Design review of a minibinder against FliS

An asparagine sat among leucines and isoleucines at this site, a polar side chain on a largely hydrophobic helical surface with glutamates along its edges. The target was the flagellar export chaperone FliS from Gammaproteobacteria.

Target sequence: MRRAIKMYNHMNAQTQLTDASPHKVIQLLMAGAIDRLIKVSAMMENGSGNYHDTLANAIDIILALNSALDMEKGGEISENLNALYDYMQLQLVQANIEKDHKKVDEVVELIKTIKDGWDQISDQV

Starting design, a minibinder of 66 residues: MSEPKRRAAEARRRLEEVIERLIAEPPVREMADGLKRSLETATDDEAILLLAMAEILEAIVERRAQ

All structures and changes in binding were computed, and none was measured experimentally.

In the starting design, binder helix 3 ran along the target from I121 to Y87 and E106, while helix 2 added contacts around target N80 and L84. Each mutant was made from the baseline, the best design up to that point, and compared with it. All mutations were in the binder, and residues numbered above 66 belong to the target.

The first mutant, M53→E, replaced a helix 3 methionine that lay against target N80, L81 and L84. It was predicted to bind worse, and the starting design remained the baseline. The mutant could not be placed on the target with confidence, but a charge beside two leucines was probably costly to bury.

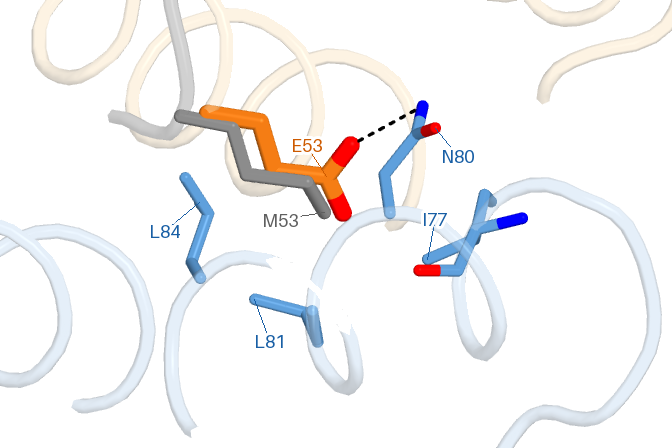
M53→E with target I77, N80, L81 and L84, showing the old side chain in gray, the new one in orange and the target's residues in blue. Only one of the repeated predictions is pictured each time, with dashes for its possible hydrogen bonds; the text goes by what most predictions agree on, which may be fewer bonds.

M53→L put a branched hydrophobic side chain in the same spot by target N80, L81 and L84. The result was a large predicted loss, with no reliable bound structure. Hydrophobicity alone seemed insufficient, and the reach and flexibility of methionine may have mattered.

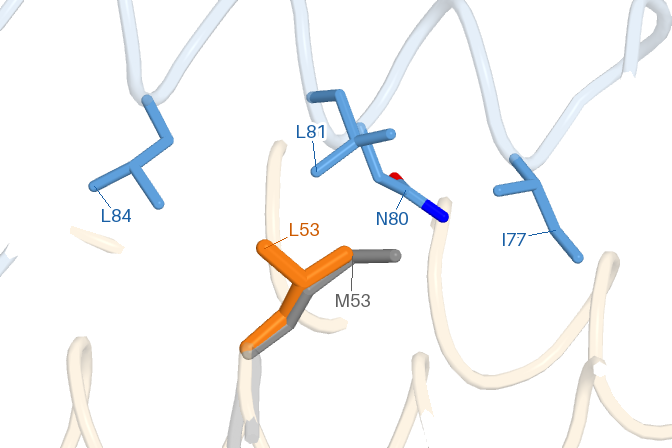
M53→L beside target I77, N80, L81 and L84.

G34→S added a side chain in helix 2, where glycine had only grazed target N80. This was expected to enhance affinity greatly, and the mutant became the baseline. The serine formed hydrogen bonds with target E76 and N80, while binder M31 gained contact with N80 and binder A52 with I114. A small hydroxyl probably satisfied these polar groups while letting the helices sit close.

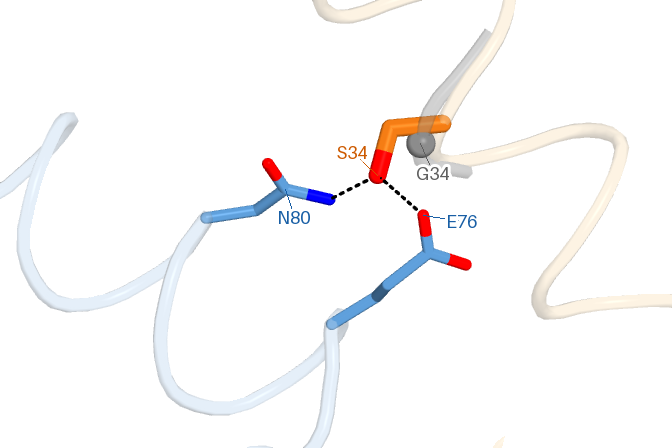
G34→S with target E76 and N80.

L50→E + E55→S changed two helix 3 residues, a leucine resting on target I77 and a glutamate just within reach of T113. The modelled interaction became much weaker, and the pair was dropped. Both positions kept their contacts and hydrogen bonds appeared elsewhere, but binder I48 left target Q120. A carboxylate against I77 was a plausible cause, although neither mutation was tested alone.

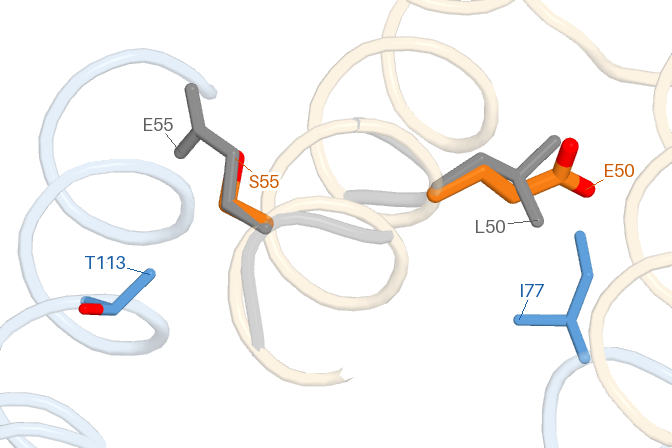
L50→E + E55→S with target I77 and T113.

M53→E was then made with S34 in place, again removing the methionine from target N80, L81 and L84. It was computed to be strongly unfavorable. The glutamate hydrogen-bonded to N80 and still touched both leucines, but binder M31 lost N80 and L84, and binder S38 lost I77. The new bond apparently could not pay for burying a charge and loosening helix 2.

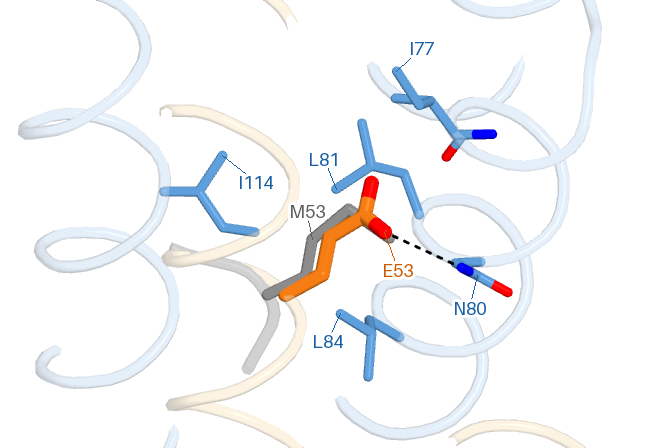
M53→E among target I77, N80, L81, L84 and I114.

L57→H + R63→F altered a helix 3 leucine that skimmed target L84 and an arginine lying against E106. A large predicted loss ruled the pair out. The histidine settled against L84 and the phenylalanine against E106. Some contacts formed elsewhere, but binder M31, S38 and A52 parted from target L84, I77 and I114, respectively. Either a polar ring by a leucine or the removal of positive charge near a glutamate could have been responsible.

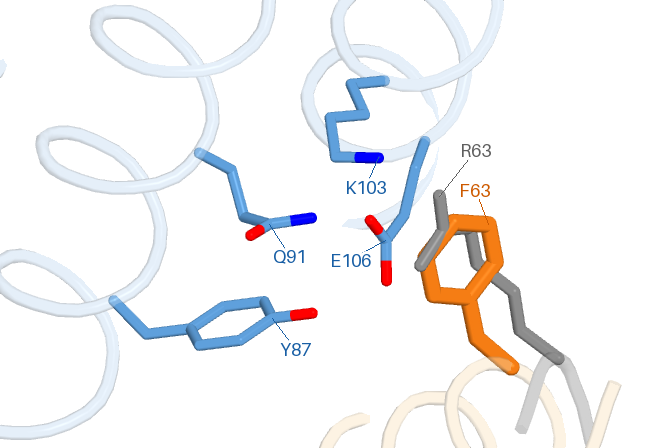
R63→F with target Y87, Q91, K103 and E106.

S38→G removed a helix 2 side chain that leaned on target I77. The mutant was predicted to bind much worse and had no dependable placement. Glycine may have both given up that contact and made the helix less stable.

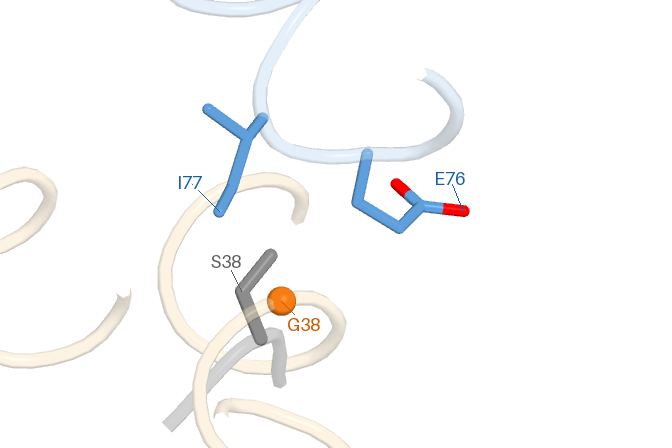
S38→G near target E76 and I77.

S34→K exchanged the serine bonded to target E76 and N80 for a long, positively charged residue. This was expected to reduce affinity sharply, and the bound arrangement became uncertain. Despite the acidic residues nearby, lysine was probably too long for so close an approach.

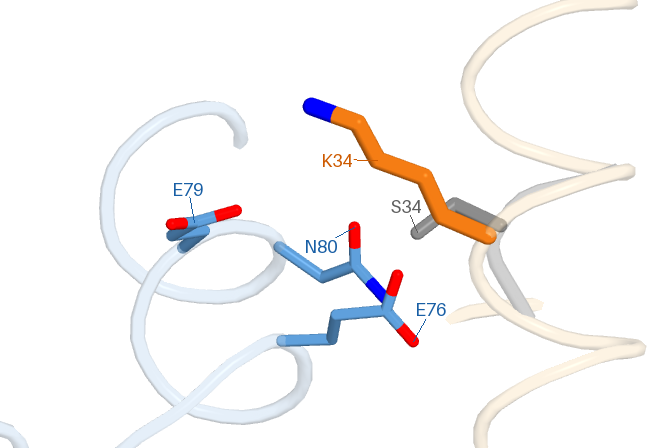
S34→K with target E76, E79 and N80.

V18→A trimmed a helix 1 residue that had no lasting contact with the target. Predicted binding was essentially unchanged, and the baseline kept valine. The alanine also stayed clear of the target, which likely explained the indifference.

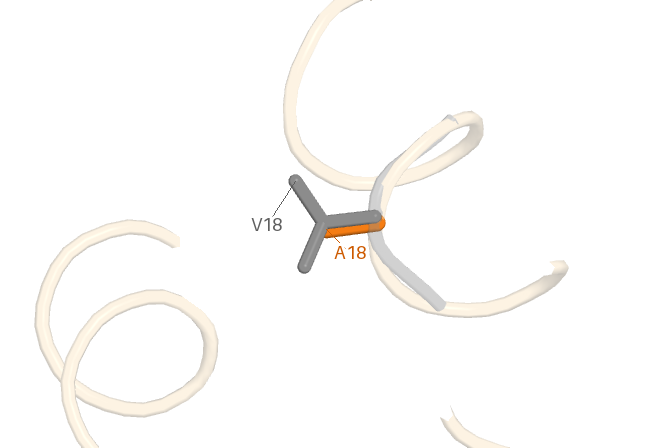
V18→A, with no target residue close enough to be drawn.

A32→L + S34→G enlarged a helix 2 alanine that made no steady target contact and removed the serine bonded to target E76 and N80. Together they were computed to be highly unfavorable, and no trustworthy complex emerged. Undoing the earlier serine mutation could have accounted for this, though a contribution from L32 could not be excluded.

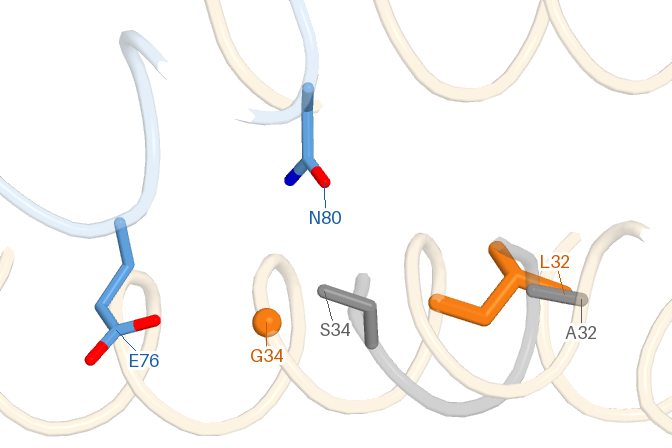
A32→L + S34→G with target E76 and N80.

S34→E offered target E76 and N80 a carboxylate in place of their hydroxyl partner. The predicted loss was large, and the binder's position was left unresolved. Extra length was a likely problem, perhaps compounded by repulsion from E76.

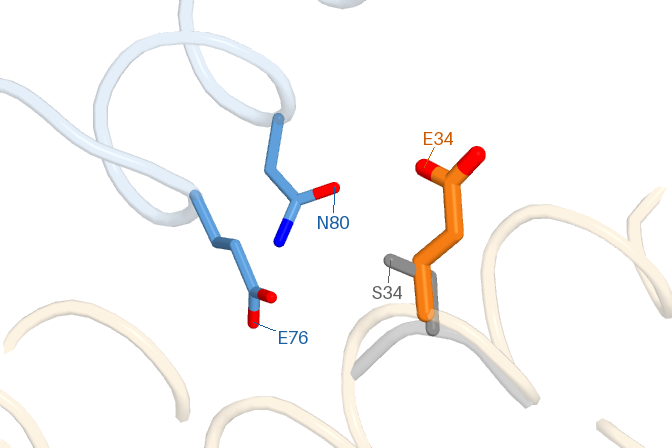
S34→E beside target E76 and N80.

D45→L replaced an aspartate near the start of helix 3 that rested against target I121. The modelled interaction weakened greatly. There was no reliable structure to inspect, and the old contact did not explain why a leucine should fare so poorly beside an isoleucine.

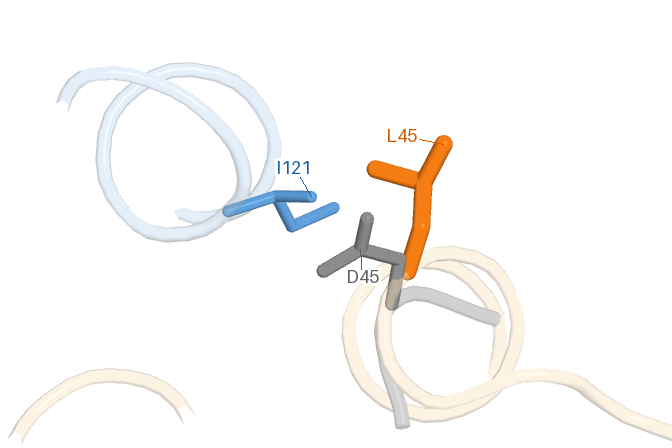
D45→L next to target I121.

I56→V took one carbon from a helix 3 residue nestled among target L84, L110, T113 and I114. The mutant was predicted to bind better and became the baseline, now carrying S34 and V56. Valine kept all those neighbors, and binder I60 gained contact with target L110. The smaller side chain may have let the helix settle more snugly into the hydrophobic patch.

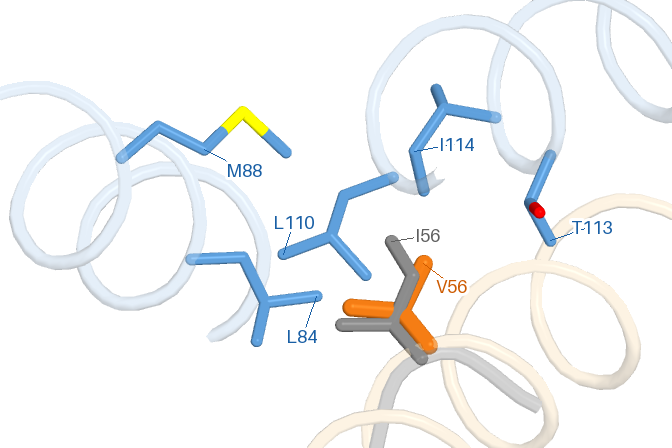
I56→V among target L84, M88, L110, T113 and I114.

L57→M lengthened a helix 3 side chain that only brushed target L84. It was expected to reduce affinity and was not kept. Methionine engaged L84 no more than leucine had, so the contacts gave no explanation.

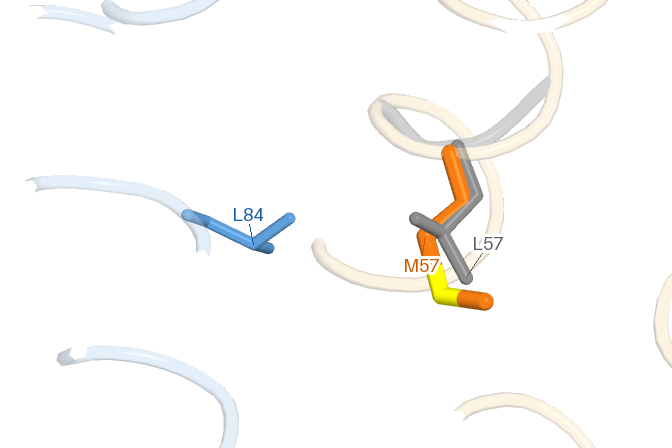
L57→M near target L84.

S34→L + E55→Q replaced the serine bonded to target E76 and N80 and neutralized the glutamate at the fringe of T113. This mutant was predicted to bind far worse. The leucine lay against E76, E79 and N80 without hydrogen bonds, and the glutamine remained peripheral. Contacts shifted elsewhere, with binder L49 reaching target W118 and binder S38 leaving I77, among other changes. The other results at position 34 pointed to the leucine, but its effect was not isolated.

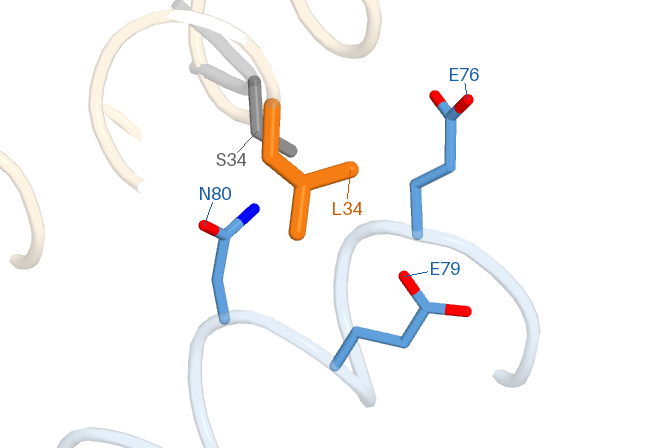
S34→L with target E76, E79 and N80.

A52→N + E55→L changed a helix 3 alanine that touched target I114, along with the glutamate that grazed T113. The pair was computed to be roughly neutral and was not carried forward. The asparagine hydrogen-bonded to the backbone of T113 and lay against T113 and G117, while the leucine hardly reached the target. The new contacts may simply have offset the one lost with I114.

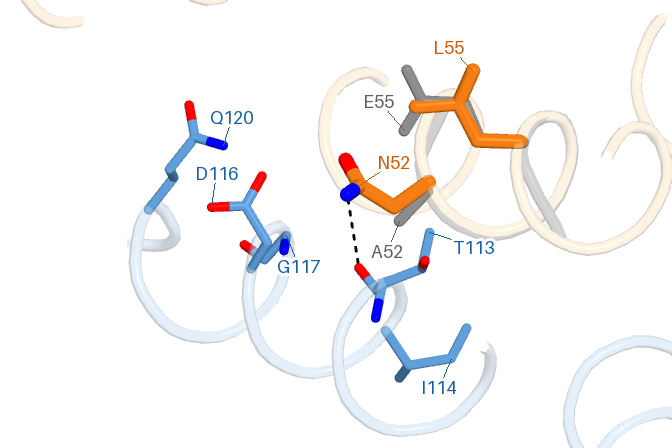
A52→N + E55→L with target T113, I114, D116, G117 and Q120.

I23→L + A59→K involved a helix 1 isoleucine with no steady target contact and a helix 3 alanine that scarcely reached target L110. A predicted gain made this the baseline, with both mutations retained. L23 stayed off the interface, whereas K59 stretched along target E109, L110 and T113 and formed a salt bridge with E109. Lysine, with its nonpolar stem and charged tip, was the likelier contributor, though the two were never separated.

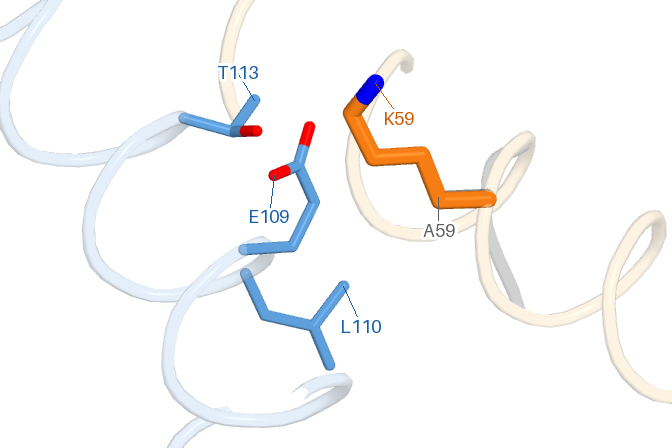
A59→K with target E109, L110 and T113.

D45→L was repeated on this baseline, where the aspartate touched target I121 and also hydrogen-bonded to the backbone and side chain of S122. The mutation was expected to reduce affinity substantially. Leucine contacted I121 and Q124 but made neither bond. Those bonds probably mattered here, and a role for aspartate in stabilizing the start of its own helix might have contributed on both baselines.

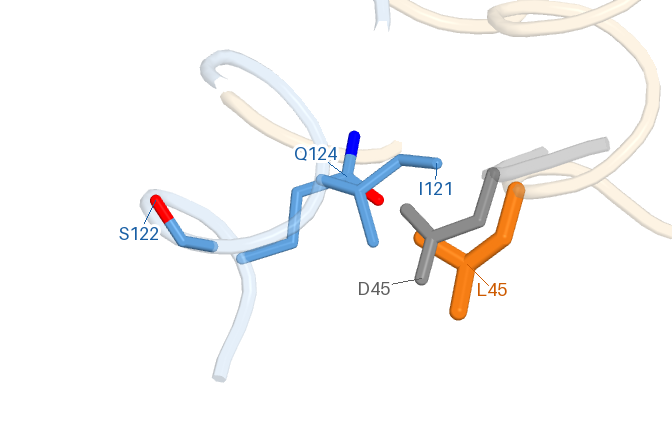
D45→L with target I121, S122 and Q124.

S34→Y put an aromatic ring in place of the serine, which in this baseline was hydrogen-bonded to target N80. The modelled interaction became far weaker, and no convincing complex was obtained. Tyrosine kept a hydroxyl but presumably held it too far out, on a ring too bulky for the space.

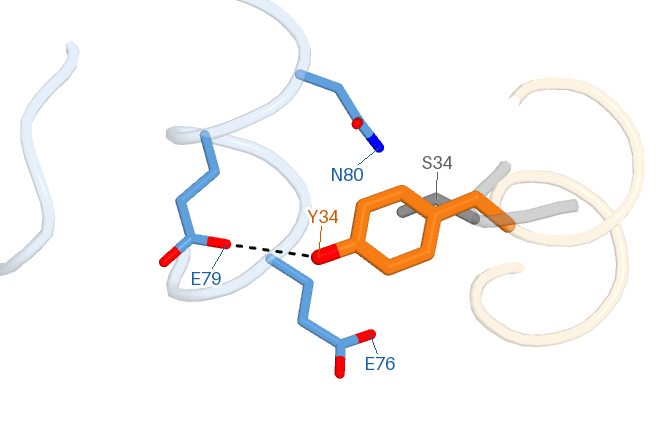
S34→Y beside target E76, E79 and N80.

The best design overall carried I23→L + G34→S + I56→V + A59→K. It was predicted to bind far better than the starting design, and its interface was modelled with confidence.

Final sequence: MSEPKRRAAEARRRLEEVIERLLAEPPVREMADSLKRSLETATDDEAILLLAMAEVLEKIVERRAQ

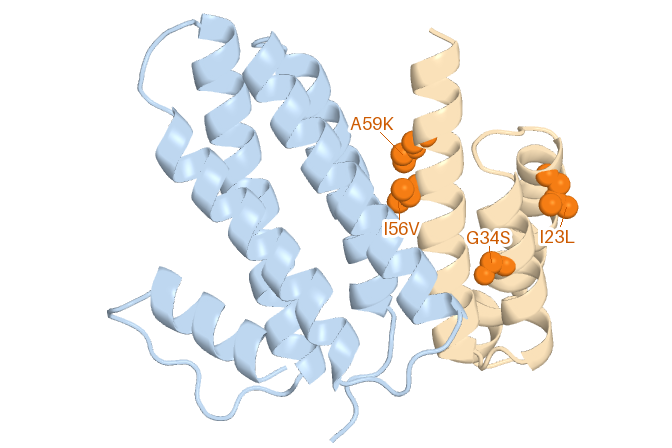
The whole final complex, with the target in pale blue, the binder in pale orange and the side chains that differ from the start as orange spheres.

The predictions favored a closely fitted hydrophobic center on binder helix 3. Position 53 did best as methionine against target N80, L81 and L84, and position 56 did better as valine than isoleucine among L84, L110, T113 and I114. Binder I60 extended this surface to target Y87 and L110, and binder M31, I48 and L50 added packing, although none of these was varied alone.

Around that center, the predictions favored polar side chains of suitable length. The clearest preference was for a small serine at binder position 34, hydrogen-bonded to target N80. Serine at 38 against target I77 and aspartate at 45 by target S122 were also preferred to the replacements tried. Positive residues appeared to suit the acidic edges, with binder K59 paired to target E109, R37 paired to E76 and R63 beside E106, but no single mutation tested this.

The changes to avoid, by these predictions, were glycine at binder positions 34 or 38, long or bulky residues at 34, glutamate or leucine at 53, leucine at 45 and methionine at 57. Glutamate at 50, histidine at 57 and phenylalanine at 63 were also suspect, though each appeared only in a double mutant.